# Nanobody design against DnaJ homolog subfamily C member 17

Target, DnaJ homolog subfamily C member 17: LITTAKEILQMDLYGLLGIGSSATTKEIKKAYRQKALTCHPDKNPDNPKAAELFHQLSQALEVLTDAAAKAAYDKICAAKKQAEERNKKLDDKRKKIKLGE

Starting nanobody, numbered sequentially along the chain: QVQLVESGGGLVQTGGSLRLSCAASGRTLDINVVGWFRQAPGKEREFVSSIDRFGDSIFYANSVKGRFTISRDNAKNTVYLQMNSLKAEDTAVYYCAASLYFLSNPRSPENYKYWGQGTQVTVSS

Computed backbone of the complex, before any changes:
């Protein structure tokens, strides 16, 4: 199955490329070149999973090298991380209250 | 699952200019090299120019250096060949070709998987 544009924005695009969220455009391009080699048809002939990963890498590159798309994606990621931290703090408080009682 | 369509060919006088377009469709985000080749009647297909996805690696055949310029517009999924100072020997069918992979030898037509149908360029005096 081909990953849609909406679905790719829900993925860890930096993780797909094996880089951090502070990576520069130059580092993003370098990571793409390196990762694209692992999906090369000489190494993965007729492998639909390799072909899909190659397409996901191409989608990640498109998002992360477009300033507006990258900013929007980073905003989504930051909001998700903040929500997860709030939920963890609430769960930790609930566990402490329950155990102290 | 890439398709390429060339356009912009035609009849032009010596010294004139044409701009060829190579429009890509399908899984265009996967294209990493686009090349232009040409073939005159009775001759082998020859390399003209190539550009990688980032515009970092651009090559020209010696016969066109200084006269032809390759460029790309990623938003339109289109690669252009601006042909200036045209000569009779530039008369040929021009083909665009695409590779999903970066190429160490972009001058060799065997390294390109996808090809357009070609557009005729005729340069007359």
């Amino acid at each position: 199955l081909i990953t849609t544009a909406k679905e790719i924005l829900q993925m860890d695009l930096y993780g797909l490329l094996g880089i951090g969220s502070s990576a520069t455009t130059k580092e993003i391009k370098k990571a793409y070149r390196q990762k694209a080699l692992t999906c090369h048809p000489d190494k993965n002939p007729d492998n639909p999973k390799a072909a899909e990963l190659f397409h996901q890498l191409s989608q990640a590159l498109e998002v992360l090298t477009d300033a507006a798309a990258k900013a929007a994606y980073d905003k989504i990621c930051a909001a998700k991380k903040q929500a997860e931290e709030r939920n963890k703090k609430l769960d930790d408080k609930r566990k402490k209250i329950k155990l102290g009682e | 699952q890439v398709q390429l369509v060339e356009s912009g060919g035609g009849l032009v006088q010596t010294g004139g200019s044409l701009r060829l377009s190579c429009a890509a469709s399908g899984r265009t985000l996967d294209i990493n090299v686009v090349g232009w080749f040409r073939q005159a009647p009775g001759k082998e297909r020859e390399f003209v120019s190539s550009i990688d996805r980032f515009g970092d690696s651009i090559f020209y055949a010696n016969s066109v250096k200084g006269r032809f310029t390759i460029s790309r517009d990623n938003a339109k999924n289109t690669v252009y060949l601006q042909m200036n100072s045209l000569k009779a020997e530039d008369t040929a069918v021009y083909y665009c070709a695409a590779s999903l992979y970066f190429l160490s030898n972009p001058r060799s037509p065997e390294n390109y998987k996808y090809w357009g149908q070609g557009t005729q360029v005729t340069v007359s005096s």

Every structure and every verdict on binding here comes from prediction, not measurement.

## Trial 1: D52Y and L100F

Binder D52 in CDR2 grazes target R33, and binder L100 in CDR3 rests against target F54. With aromatic rings at both positions, the variant underperforms the starting design in silico. It has no reliable pose; the added bulk may crowd the interface.

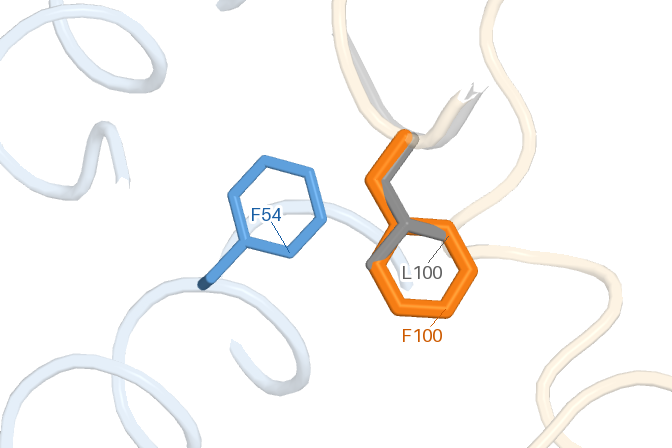
L100F near target F54, overlaid on the earlier pose, with the old side chain gray, the new one orange and the target blue. In every panel, a dashed line is a polar contact in that particular model; the discussion ignores those that don't recur across predictions.

## Trial 2: N32Y and F102L

Binder N32 in CDR1 hydrogen-bonds to target Y32, while binder F102 in CDR3 lies against target Y32 and R33. The modelled interface deteriorates, and the binder's placement becomes uncertain. Enlarging a small polar partner of the tyrosine or removing the ring beside it could each be responsible.

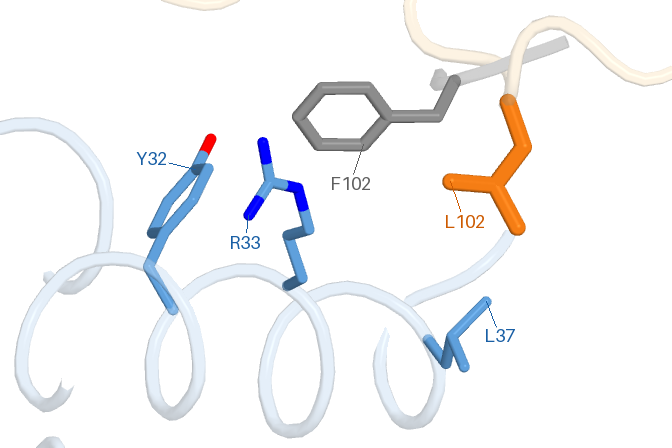
F102L overlaid on the earlier pose, with target Y32, R33 and L37.

## Trial 3: R53K, D56L and F102H

In CDR2, binder R53 hydrogen-bonds to target Y32 and touches target L61, and binder D56 forms a salt bridge with target R33. Binder F102 meets the same tyrosine and arginine. By the model, this variant is less likely to bind. No dependable pose emerges. Leucine cannot keep the salt bridge, though the other swaps may also contribute.

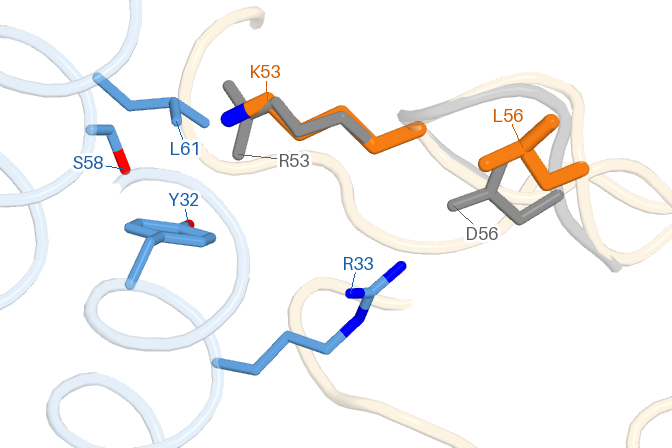
D56L and R53K overlaid on the earlier pose, with target Y32, R33, S58 and L61.

## Trial 4: F54L, L100E and Y101L

Binder F54 in CDR2 covers target K29, R33 and L61. In CDR3, binder L100 touches target F54, and binder Y101 touches target H40, P41 and F54. The combination underperforms in silico and cannot be placed with confidence. Losing aromatic surface in both loops is a possible cause. The starting design remains the incumbent.

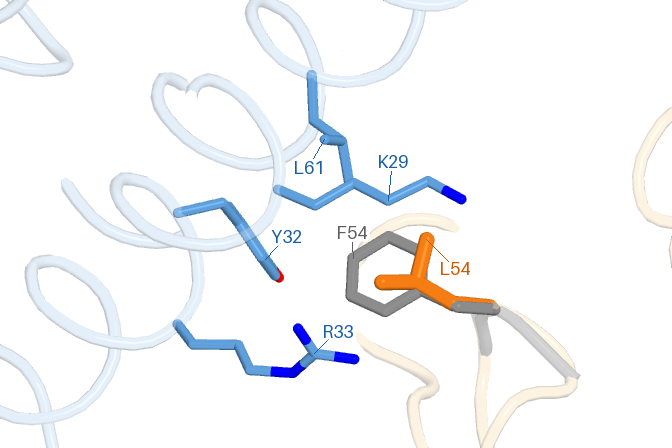
F54L overlaid on the earlier pose, with target K29, Y32, R33 and L61.

## Trial 5: L100E and Y101I

These swaps again replace binder L100, against target F54, and binder Y101, against target H40, P41 and F54. The modelled interface improves, and this variant becomes the incumbent.

Binder E100 keeps the contact with target F54 and adds a hydrogen bond to target H40, while binder I101 leans on that histidine. Glutamate plausibly suits this spot because its methylenes can pack against a ring while its carboxylate reaches a polar partner. Trial 4 also contains L100E, so the difference between them lies in F54L, leucine versus isoleucine at 101, or both.

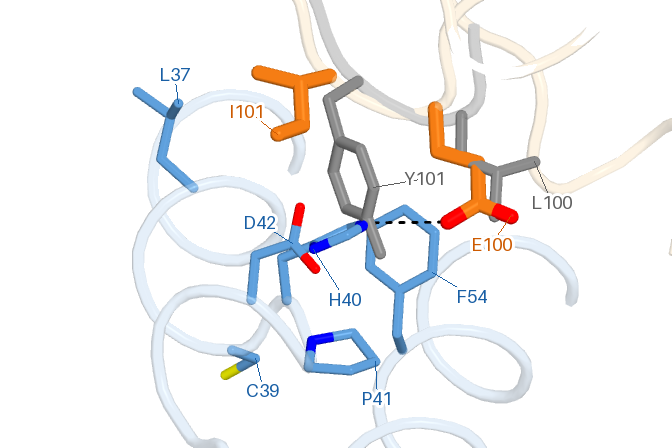
Y101I and L100E with nearby target residues, including H40, P41, D42 and F54.

## Trial 6: F54G and E100Q

Binder F54 lies across target K29, R33 and L61, and binder E100 links target H40 and F54. This variant is much less likely to bind than the incumbent, by the model. Its pose is unresolved. Glycine removes a whole packing surface and glutamine removes a charge, and their effects cannot be separated.

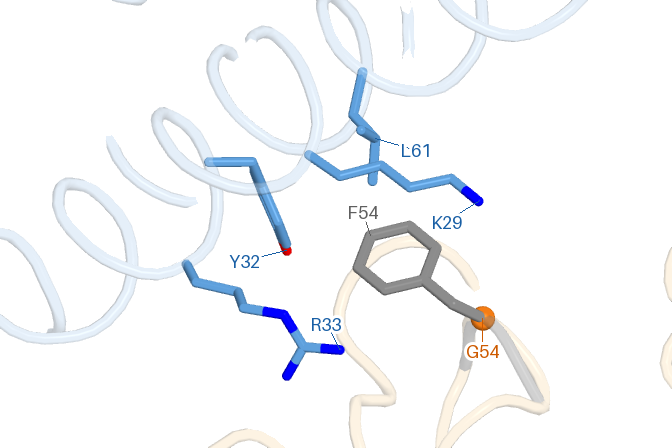
F54G overlaid on the earlier pose, with target K29, Y32, R33 and L61.

## Trial 7: I101V and F102A

Both swaps shrink CDR3 side chains: binder I101, against target H40, and binder F102, against target Y32 and R33. The modelled interface deteriorates sharply, leaving no trustworthy pose. Alanine gives up far more surface than valine does, which makes F102A the stronger suspect.

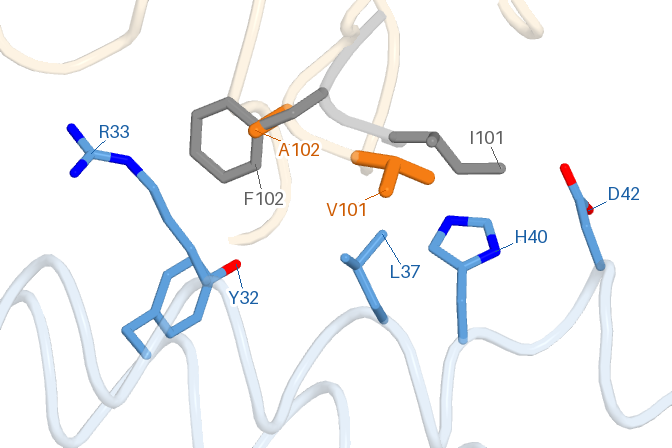
I101V and F102A with target Y32, R33, L37, H40 and D42.

## Trial 8: T28S and S104E

Neither binder T28 in CDR1 nor binder S104 in CDR3 touches the target consistently. The variant outperforms the incumbent in silico and takes its place. The new residues make no lasting contact either, so the contacts do not explain the gain. An effect on loop shape or overall charge is possible.

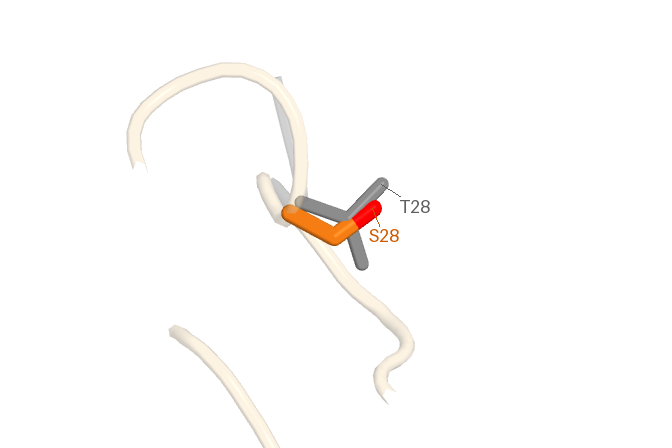
T28S, with no target residue close enough to draw.

## Trial 9: D30S and I101A

Binder D30 in CDR1 hydrogen-bonds to target H55 and S58 and sits against target F54 and H55. Binder I101 touches target H40. In silico, the variant underperforms by a wide margin, and its position on the target is uncertain. Serine may be too short to replace the carboxylate's bonds, and alanine offers the histidine little surface.

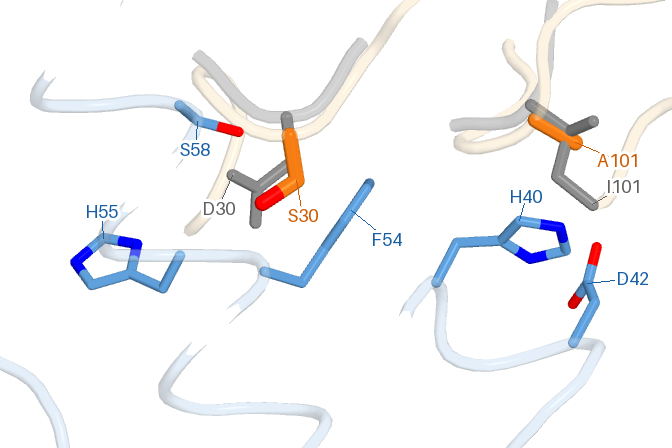
D30S and I101A with target H40, D42, F54, H55 and S58.

## Trial 10: D30L and N32Q

These swaps alter CDR1's hydrogen bonds, from binder D30 to target H55 and S58 and from binder N32 to target Y32. The model rates binding as far less likely and settles on no clear pose. Leucine is about the size of aspartate, but its side chain cannot hydrogen-bond. Glutamine keeps the amide while extending it, perhaps too far.

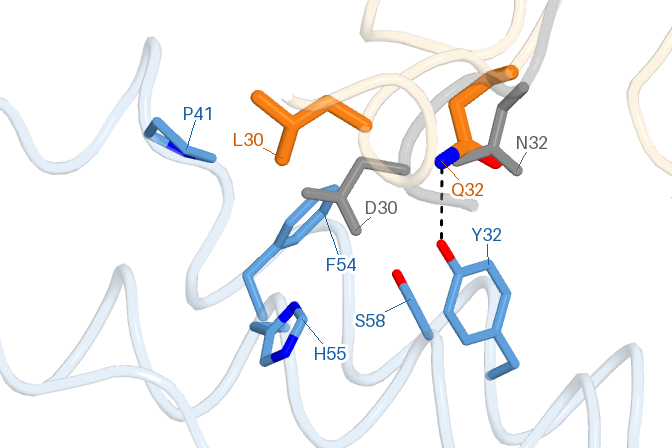
D30L and N32Q with nearby target residues, including Y32, F54, H55 and S58.

## Trial 11: L29S, F54N and F102T

Binder L29 in CDR1 touches target E62, binder F54 covers target K29, R33 and L61, and binder F102 meets target Y32 and R33. With all three made smaller and polar, the modelled interface deteriorates badly. No pose is convincing, probably because nonpolar packing is removed from every CDR at once.

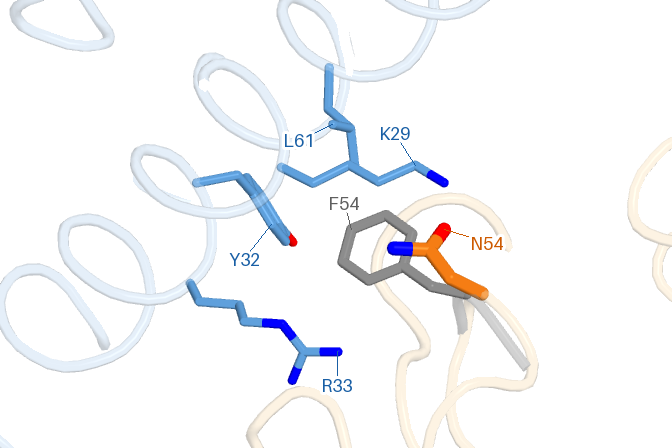
F54N overlaid on the earlier pose, with target K29, Y32, R33 and L61.

## Trial 12: R53Y and F102Y

Binder R53 hydrogen-bonds to target Y32 and touches target L61, while binder F102 sits against target Y32 and R33. The double tyrosine variant greatly underperforms in silico and lacks a reliable pose. Position 53 loses a flexible, charged donor. Position 102 keeps its ring, so any harm there would presumably come from the added hydroxyl.

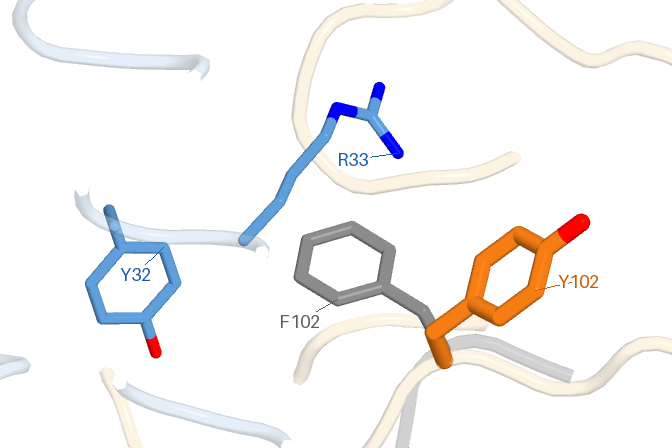
F102Y overlaid on the earlier pose, with target Y32 and R33.

## Trial 13: R27G and E100D

In the incumbent, binder R27 in CDR1 forms a salt bridge with target E52 and lies along target H55. Binder E100 hydrogen-bonds to target H40 and touches target F54. Binding becomes much less likely, by the model, and the placement is doubtful. Glycine cannot form the salt bridge, and aspartate may fall short of the histidine.

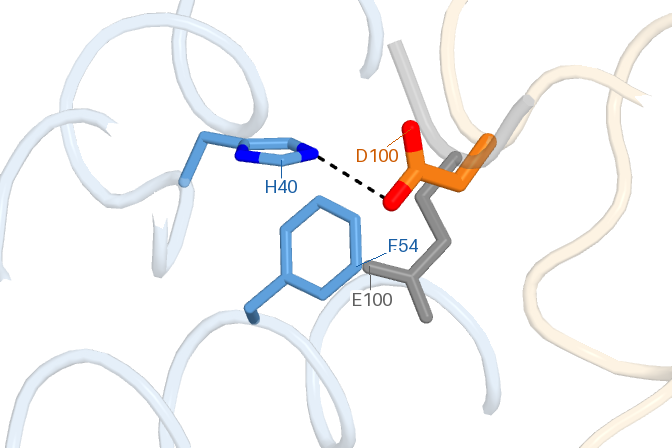
E100D with target H40 and F54.

## Trial 14: E100D and F102G

Binder E100, the partner of target H40 and F54, is shortened again, while binder F102 gives up the ring that meets target Y32 and R33. The modelled interface deteriorates steeply, with no dependable pose. E100D is shared with trial 13, which suggests that length matters at 100, but each time it accompanies a drastic swap to glycine.

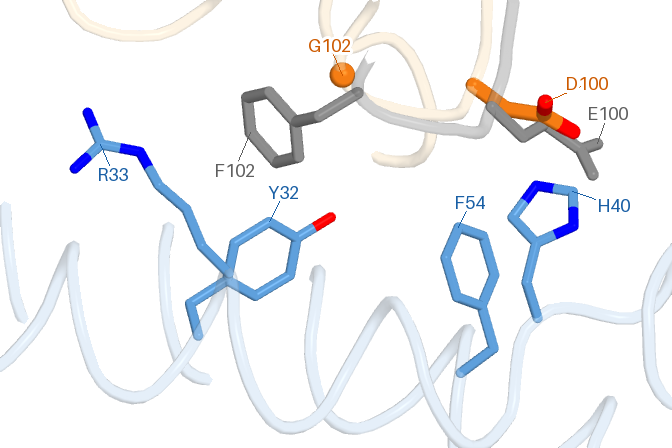
E100D and F102G with target Y32, R33, H40 and F54.

## Trial 15: L29V and I101Y

Binder L29 touches target E62, and binder I101, here returned to the original tyrosine, touches target H40. The variant heavily underperforms the incumbent in silico.

It nevertheless has a defined pose. Binder V29 meets target S58, Q59 and E62, and binder Y101 hydrogen-bonds to target H40 and lies against target H40 and D42. Binder R53 also gains a salt bridge with target E62. These contacts do not account for the loss, a reminder that more contacts need not mean a better predicted interface.

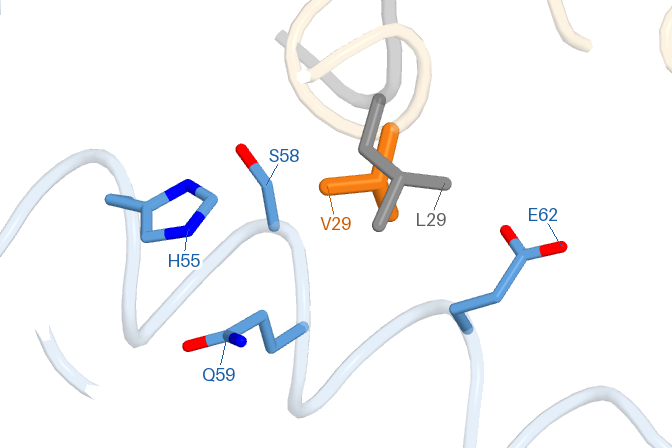
L29V with target H55, S58, Q59 and E62.

## Trial 16: D30L and E100H

Both swaps remove carboxylates beside target F54: binder D30 hydrogen-bonds to target H55 and S58, and binder E100 to target H40. By the model, the result is far less likely to bind. It cannot be positioned reliably, which may reflect the loss of an acidic partner for each target histidine.

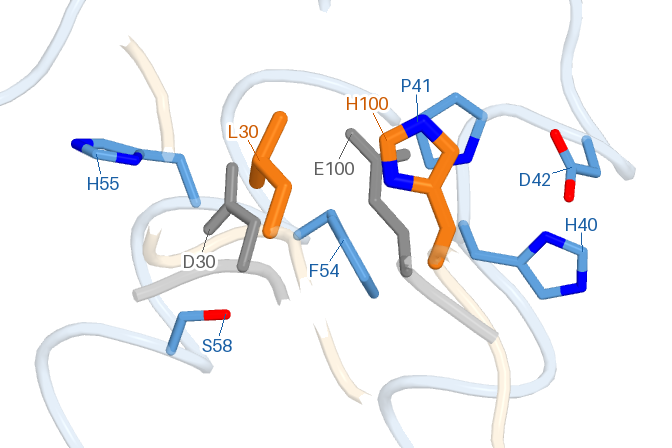
D30L and E100H with nearby target residues, including H40, F54, H55 and S58.

## Trial 17: F54I, I101P and F102Y

Binder F54 covers target K29, R33 and L61, binder I101 touches target H40, and binder F102 meets target Y32 and R33. A large deterioration of the modelled interface follows, and the pose is uncertain. Isoleucine lacks the flat face of phenylalanine, proline may distort CDR3, and the hydroxyl at 102 again cannot be judged alone.

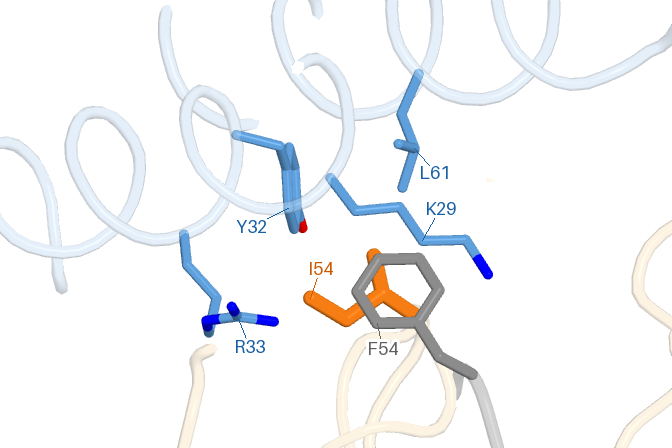
F54I with target K29, Y32, R33 and L61.

## Trial 18: D56E, I101H and R107G

Binder D56 forms a salt bridge with target R33, binder I101 touches target H40, and binder R107 in CDR3 has no consistent contact. This variant outperforms the incumbent in silico and replaces it.

Binder E56 now pairs with target K29 as well as R33, plausibly through its longer reach. Binder H101 lies against target H40 and D42 and hydrogen-bonds to the aspartate, and binder E100 adds packing against target H40. Binder G107 makes no steady contact. The new polar interactions could explain the gain, but no single swap can take the credit.

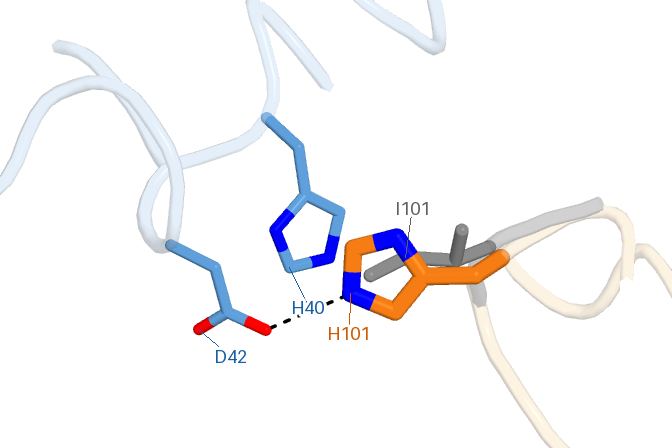
I101H with target H40 and D42.

## The final design

The best design is that of trial 18: QVQLVESGGGLVQTGGSLRLSCAASGRSLDINVVGWFRQAPGKEREFVSSIDRFGESIFYANSVKGRFTISRDNAKNTVYLQMNSLKAEDTAVYYCAASEHFLENPGSPENYKYWGQGTQVTVSS

Relative to the start, it carries T28S, D56E, L100E, Y101H, S104E and R107G. It far outperforms the starting design in silico, although its predicted interface is only moderately confident.

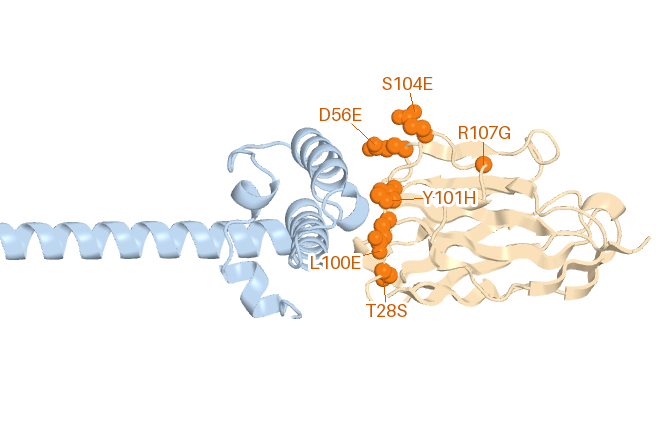
The final complex, with the target pale blue, the binder pale orange and side chains that differ from the start as orange spheres.

## What this target wants from a binder

Every trial combines swaps, so preferences at single positions are inferences.

Around target K29, Y32, R33 and L61, the predictions favor aromatic packing bordered by acids. Binder F54 and F102 supply the rings, and every variant replacing either fares worse. Binder D52 and E56 form salt bridges with target R33, with E56 also reaching target K29. Binder N32 and R53 provide hydrogen bonds to target Y32.

Along the helical stretch from target E52 to E62, the predictions favor keeping CDR1's contacts. Binder R27 pairs with target E52, and binder D30 hydrogen-bonds to target H55 and S58. Binder L29 packs against target Q59 and E62 while its backbone bonds to target S58.

Near target H40, D42 and F54, they favor glutamate at binder position 100 and histidine at 101, which combine packing with hydrogen bonds. Isoleucine at 101 also appears in improved designs, so a polar group there seems optional.

The predictions argue against replacing either phenylalanine, removing the carboxylate at binder position 30, or shortening or neutralizing binder E100. Positions that do not touch the target, such as binder 28 and 104, remain worth exploring.